The target is a DUF3303 domain-containing protein from a Euryarchaeota archaeon.

Target sequence: MSIYIDWARNPIIAKSQDEEKLSEFLIFLNKYGIKKHSIVMPDRETGGFILFLYQKIDEEIIDKWNEVNE

Starting nanobody, numbered sequentially: EVQLVESGGGLVRAGGSLRLSCAASLRSFTLEILESGWFRQDPGKEREFVAAIISSDGYTSYPDSVKGRFTISKDNARNAVYLQMNNLKPEDTAVYYCAVRVLDPEDDSYYSYWGQGTQVTVSS

Predicted complex (target, then binder):
């Protein structure tokens, strides 16, 4: 699980130490029509990975992700 | 609806510098570039991420292989993206591509556009 979302930023960001987990997250988001996002890239602050999310994401979608990945 | 032209590639000795430029031509003034980046590729291999800049806040990211040597920047007035490459090494030899991701708010489309590539060759 280990994906952190910073809802307070504009654009919203998602971070993880696990690059593969963020890539899986993008595949999941694309299935729900969430396609406006950056590539997964190195996170200069944590040494992990970061992506930017350029569109609103319903919290229900995040809840579904967490149910599958808990 | 977006055309990208890279320039600035060439042959340079190890330890040298090059500055790549990428000029973006946007067909409509309503199009928004949300992020820009540079990638590189040897024949028969996957493209390697080199640098990205996020338009909204200027956040930049680099892999360890180029961090501290390469700097991405942009000029919004010219719709241009740059890659300053310092302390070049033979392993930096590749075709370099610029790319942008563009939002059209009129129809909510979001597409990636790629340049044709510019060759960088670093000799020992």
């Amino acid at each position: 699980m280990s994906i952190y979302i910073d809802w307070a930023r504009n654009p919203i960001i998602a971070k993880s130490q696990d690059e593969e987990k963020l890539s899986e997250f993008l595949i999941f988001l694309n299935k729900y029509g969430i396609k406006k996002h950056s590539i997964v890239m190195p996170d200069r602050e944590t040494g992990g990975f970061i992506l930017f999310l350029y569109q609103k994401i319903d919290e229900e979608i995040i809840d579904k992700w967490n149910e599958v990945n808990e | 609806e977006v055309q990208l032209v890279e320039s600035g590639g060439g042959l340079v000795r190890a330890g040298g510098s090059l500055r790549l430029s990428c000029a973006a031509s946007l067909r409509s003034f309503t199009l928004e570039i949300l992020e820009s980046g540079w990638f590189r590729q040897d024949p028969g291999k996957e493209r390697e991420f080199v640098a990205a800049i996020i338009s909204s806040d200027g956040y930049t990211s680099y892999p360890d292989s180029v961090k501290g040597r390469f700097t991405i920047s942009k000029d919004n007035a010219r719709n241009a993206v740059y890659l300053q490459m310092n302390n070049l090494k033979p392993e930096d030899t590749a075709v370099y591509y610029c790319a942008v991701r563009v939002l059209d708010p009129e129809d909510d489309s979001y597409y990636s556009y790629w340049g044709q590539g510019t060759q960088v060759t670093v000799s020992s």

Every structure and outcome here is a computer prediction, and none has been measured.

## Round 1

In the binder, D57 forms a salt bridge with target R9, S61 touches target M41 and hydrogen-bonds to the P42 backbone, and R101 bonds to the target's H37 backbone. What do D57T, S61A and R101L do?

Result: The variant ranks far lower than its parent, the best design so far, and has no reliable pose. Losing several polar links together may be responsible.

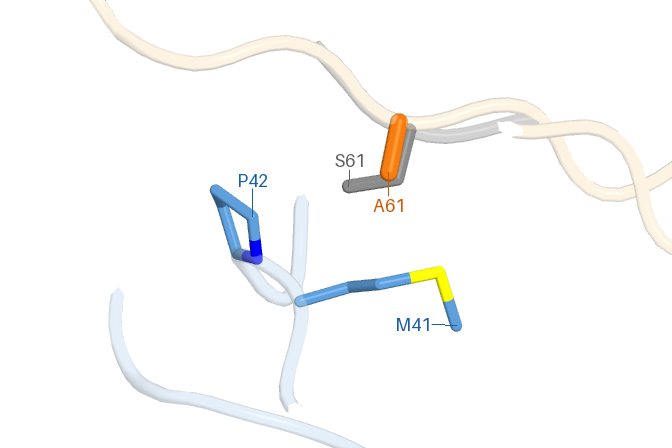
S61A beside target M41 and P42, with the old side chain gray, the new orange and the target blue. The close-ups each come from a single predicted structure, whose polar contacts are dashed; the description keeps to bonds found in a majority of the models.

## Round 2

In the binder's CDR3 loop, R101 bonds to target H37 and L103 rests against target K36. How do the conservative swaps R101K and L103I fare?

Result: Predicted binding is weaker. Both contacts survive, but binder Y110 loses touch with target K35, suggesting that even similar side chains can shift the loop.

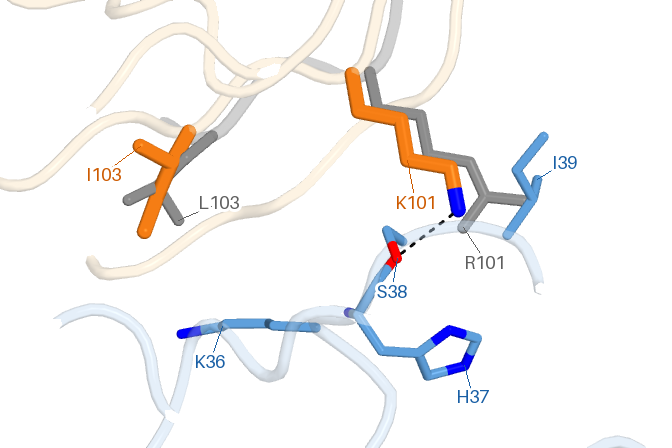
R101K and L103I near target K36, H37, S38 and I39.

## Round 3

In CDR2, binder Y59 lies against target R44, I50 and F52 and bonds to the R44 backbone, while S61 meets target M41 and P42. What follows from Y59R and S61M?

Result: By the model, this design is far less likely to bind, and its placement is uncertain. Arginine may be repelled by target R44, and methionine cannot replace serine's hydroxyl.

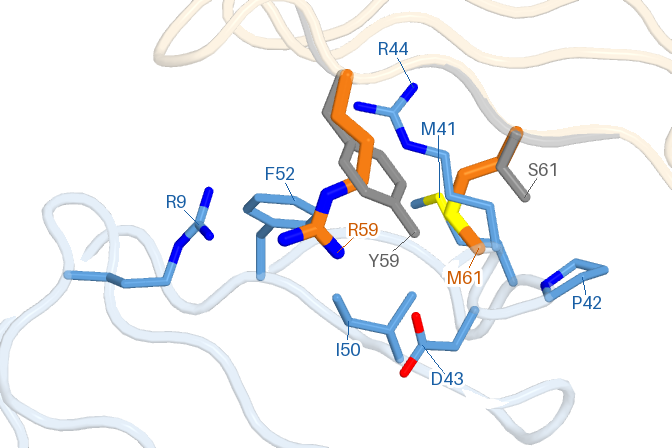
Y59R and S61M overlaid on the parent's pose, near target M41, P42, R44 and F52.

## Round 4

Binder E35, in CDR1, touches target S38 and hydrogen-bonds to target Y54, while R101 bonds to target H37. How does the pair E35Y and R101V compare?

Result: It ranks much worse. Binder Y35 contacts target S38 and Y54 without the hydrogen bond, and V101 makes no lasting contact. The two missing bonds are a plausible cause.

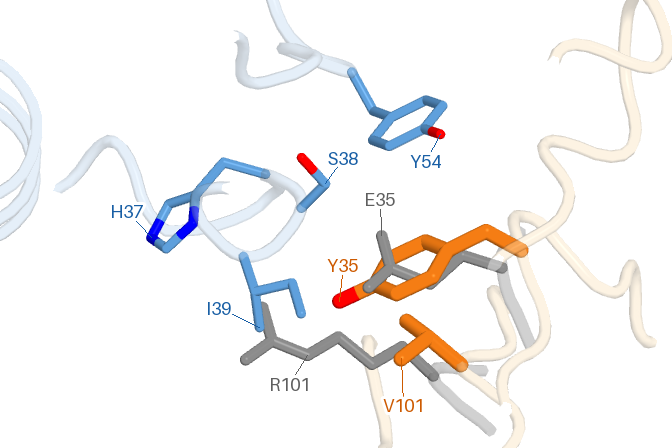
E35Y and R101V with target H37, S38, I39 and Y54.

## Round 5

Binder I54 sits against target M41 and F52, sharing this hydrophobic patch with binder Y59. What happens with I54L and Y59W?

Result: The variant is far inferior by the score. Binder L54 touches target P11, F52 and Y54, and W59 covers target M41, I50 and F52. The bonds to the target's R44 and H37 backbones disappear, and nonpolar contact apparently cannot compensate.

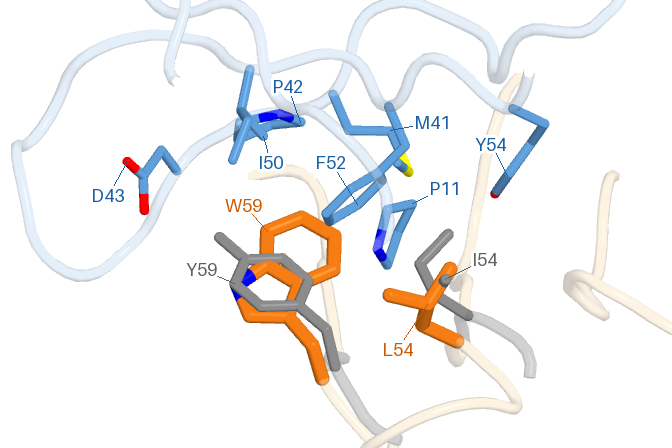
I54L and Y59W with target P11, M41, I50, F52 and Y54.

## Round 6

Binder Y59 bonds to target R44, and binder Y110 contacts target K35, K36 and Y54 while bonding to the H37 backbone. What is the effect of Y59E and Y110S?

Result: Predicted binding is much weaker, with no dependable pose. Removing both rings probably sacrifices too much packing, even with an acid available for target R44.

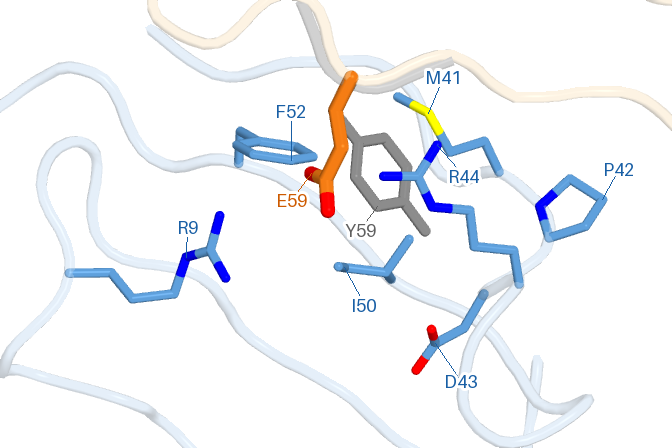
Y59E overlaid on the parent's pose, near target R44, I50 and F52.

## Round 7

Binder L34 leans on target Y54, and binder L103 on target K36. Where do L34Y and L103S leave the design?

Result: It ranks about level with the parent, which stays. Y34 still meets target Y54, and S103 hydrogen-bonds to target K36. Both positions seem tolerant, though opposing effects could cancel.

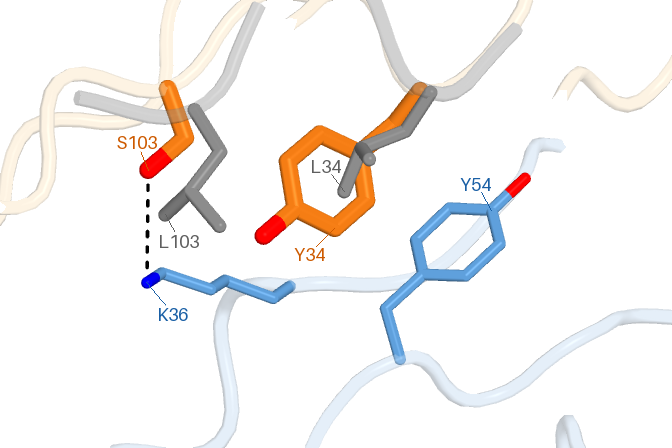
L34Y and L103S with target K36 and Y54.

## Round 8

Binder D57 pairs with target R9, and binder Y110 spans target K35, K36, H37 and Y54. What comes of D57S and Y110I?

Result: This design ranks higher and becomes the parent. S57 only grazes target F52, while I110 keeps target K36 and Y54. Binder D108 now rests against target K36 as L103 lets go. The salt bridge and tyrosine's hydrogen bond appear dispensable, but the contacts do not explain the gain.

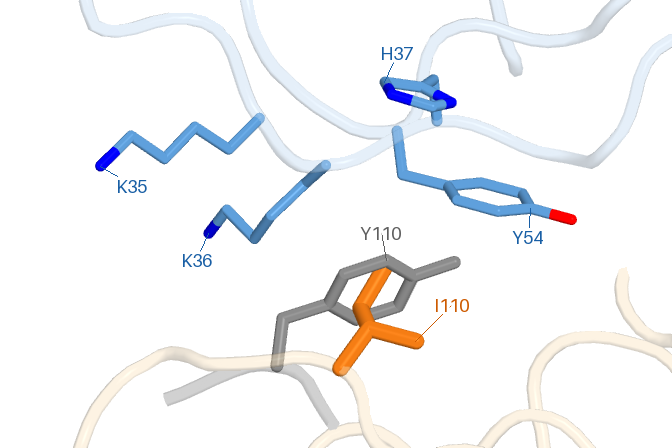
Y110I with target K35, K36, H37 and Y54.

## Round 9

Binder S57 brushes target F52, while Y59 contacts target M41, R44, I50 and F52. How does the model judge S57A with Y59Q?

Result: The pair ranks far lower and yields no trustworthy pose. Since serine contributes little contact, the lost ring is the likelier cause.

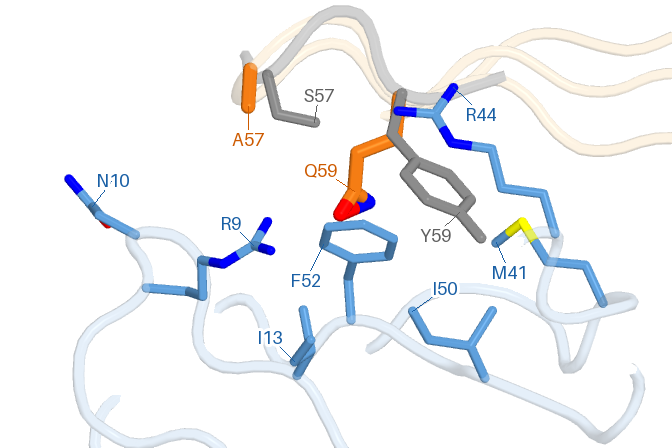
S57A and Y59Q overlaid on the parent's pose, near target R44, I50 and F52.

## Round 10

Binder L34 touches target Y54, while Y59 and S61 bond to the target backbone at R44 and P42. What do L34W, Y59D and S61V bring?

Result: Binding is much less likely, by the model, and no clear pose emerges. Losing both CDR2 hydroxyls could explain this, though tryptophan's bulk may contribute.

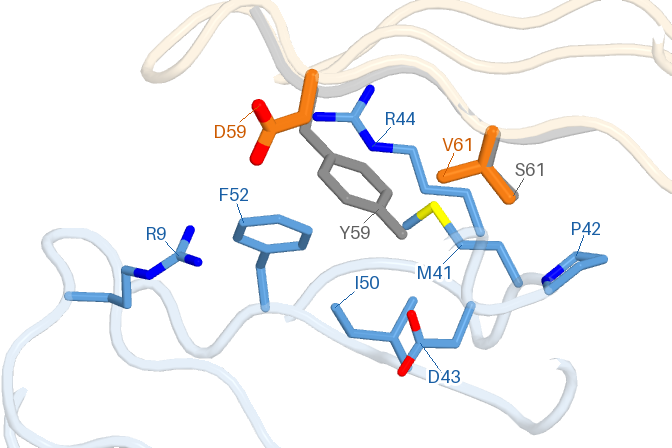
Y59D and S61V overlaid on the parent's pose, near target M41, P42 and R44.

## Round 11

Binder E35 touches target S38 and bonds to target Y54 and the I39 backbone, while binder S56 skims target P11. How do E35N and S56W fare?

Result: They rank far worse, leaving the pose unresolved. Asparagine may be too short for glutamate's bonds, or tryptophan too bulky beside target P11.

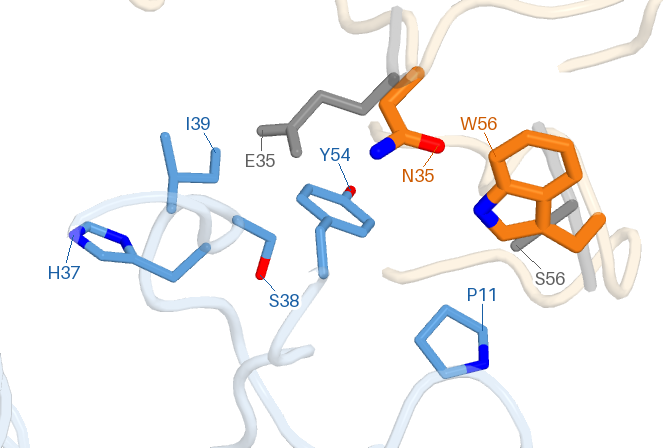
E35N and S56W overlaid on the parent's pose, near target P11, S38, I39 and Y54.

## Round 12

Binder I54 and Y59 both cover target M41 and F52, and S57 lightly touches the latter. What happens with I54T, S57H and Y59R?

Result: Predicted binding is far weaker, without a convincing pose. More polar side chains probably suit this hydrophobic patch poorly.

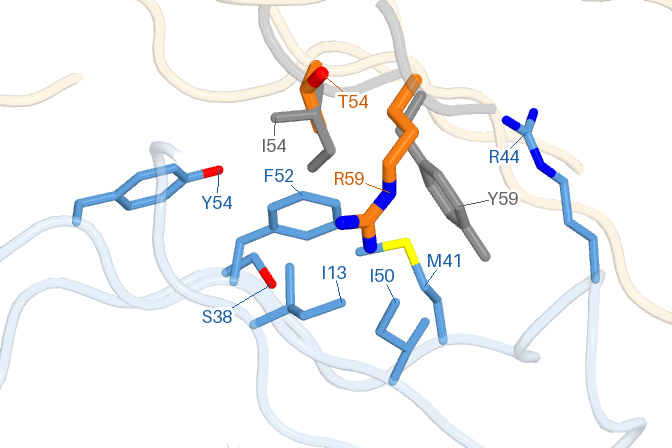
I54T and Y59R overlaid on the parent's pose, near target M41, R44 and F52.

## Round 13

Binder Y59 lies by target R44, L103 grazes target K36, and I110 meets target K36 and Y54. What follows from Y59R, L103Y and I110L?

Result: The design is greatly inferior by the score and cannot be placed reliably. Y59R recurs in similarly poor variants with different partners, making it the main suspect.

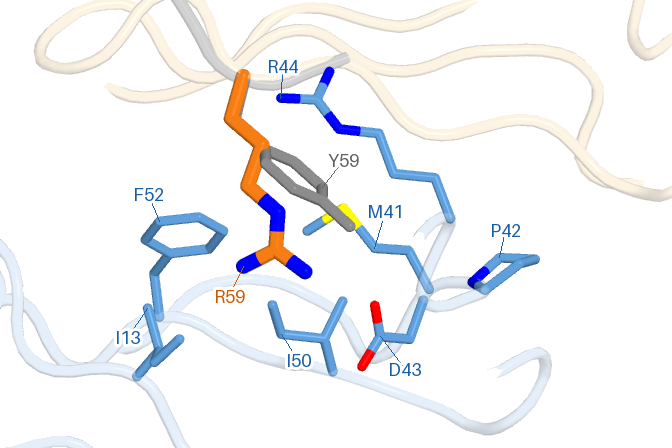
Y59R overlaid on the parent's pose, near target M41, R44, I50 and F52.

## Round 14

Binder S56 skims target P11, Y59 covers target I50 and F52, and D108 forms a salt bridge with target K36. What do S56G, Y59M and D108Y do?

Result: The variant ranks much lower, with no settled pose. Methionine is hydrophobic but lacks tyrosine's ring and hydroxyl, which may matter alongside the lost salt bridge.

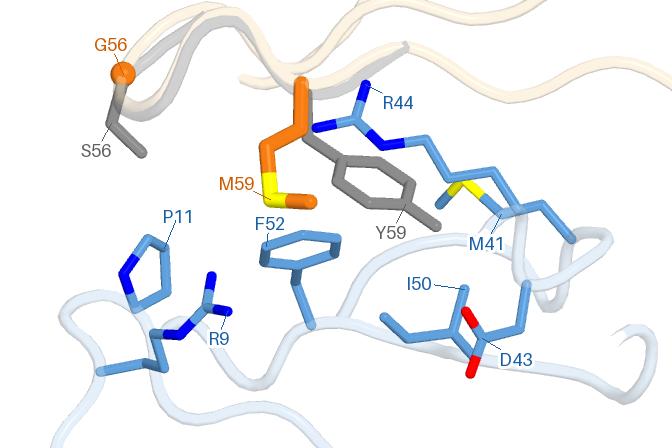
S56G and Y59M overlaid on the parent's pose, near target P11, R44, I50 and F52.

## Round 15

Binder L34 rests on target Y54, and S56 has only slight contact with target P11. How does L34A with S56K compare?

Result: Predicted binding is stronger, and both swaps carry forward. A34 still touches target Y54, and K56 lies against target P11, perhaps helping through its long carbon chain. Binder T60 and D107 gain backbone hydrogen bonds to target R44 and K36, respectively, while D108 loses its salt bridge. Neither swap can be credited alone.

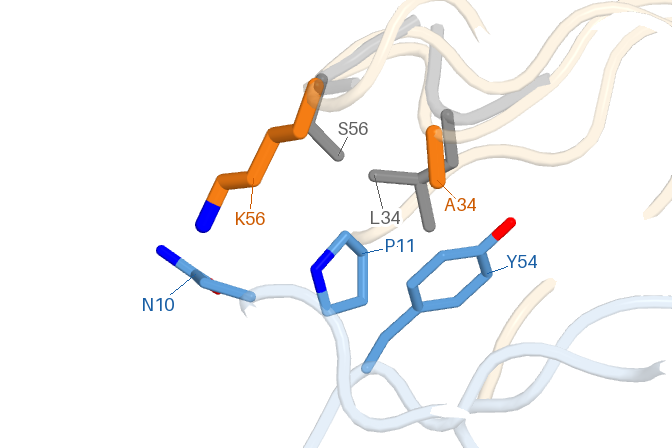
L34A and S56K with target N10, P11 and Y54.

## Round 16

Binder S57 brushes target P11 and F52, and D108 brushes target K35 and K36. What is the effect of S57E and D108N?

Result: The design ranks worse. E57 restores a salt bridge to target R9 and touches N10 and P11, while N108 bonds to the target's G33 backbone. Binder T60 loses its backbone bond to target R44. The new polar contacts may not repay the cost of shedding water.

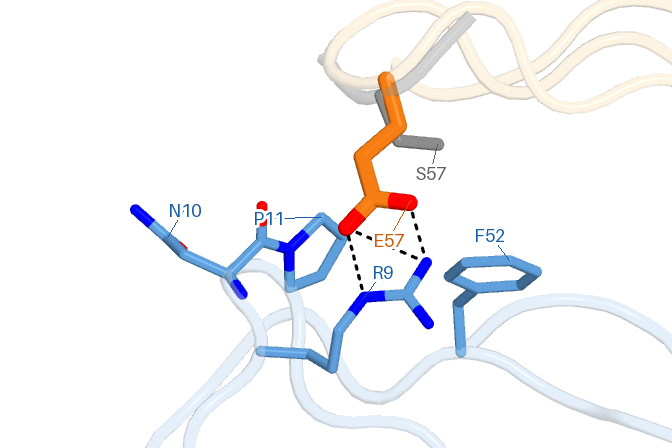
S57E with target R9, N10, P11 and F52.

## Round 17

Binder S57 grazes target P11 and F52, S109 grazes target K35 and K36, and Y111 has no stable target contact. What comes of S57N, S109T and Y111N?

Result: By the model, this variant is more likely to bind, and it replaces the parent. N57 settles against target P11, T109 against target K35, and binder K56 against target N10, while N111 makes no lasting contact. Closer packing may explain the gain. T60's backbone bond is lost here too, so that loss alone is unlikely to explain round 16.

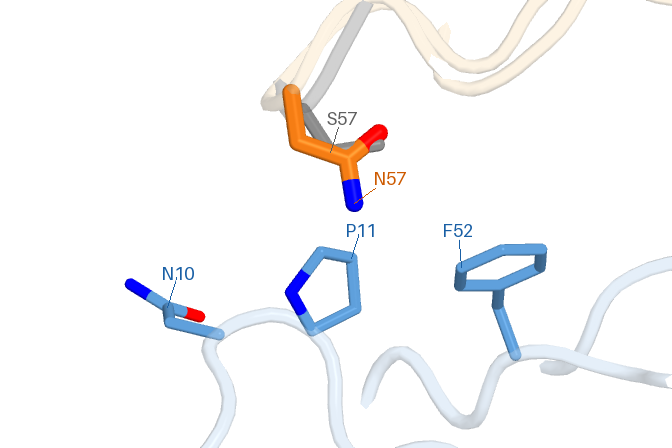
S57N with target N10, P11 and F52.

## What the predictions favor

The best design comes from round 17 and ranks far higher than the start, with a confidently modelled interface. It carries L34A, S56K, D57N, S109T, Y110I and Y111N.

Final sequence: EVQLVESGGGLVRAGGSLRLSCAASLRSFTLEIAESGWFRQDPGKEREFVAAIISKNGYTSYPDSVKGRFTISKDNARNAVYLQMNNLKPEDTAVYYCAVRVLDPEDDTINSYWGQGTQVTVSS

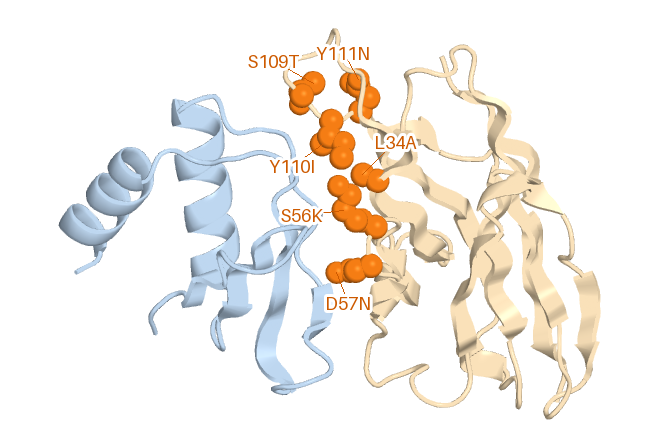
The whole final complex, with the target pale blue, the binder pale orange and changed side chains as orange spheres.

The predictions favor hydrophobic cover for target I39, M41, I50 and F52, supplied by binder F49, A52, I54 and Y59. They also favor hydrogen bonds to the target backbone: binder E35 to I39, Y59 to R44, S61 to P42 and R101 to H37. Keep glutamate's reach, tyrosine's ring and hydroxyl, serine's small polar group and arginine's long polar arm. Every variant altering one of these four ranks lower, though always with other swaps present.

Gains come around this core, with lysine and asparagine at binder 56 and 57 against target N10 and P11, and compact residues at binder 34, 109 and 110 against target Y54, K35 and K36. Avoid trading the core's hydrogen bonds for bulk, or pursuing salt bridges to target R9 and K36 for their own sake, since predicted binding improves in rounds that give them up.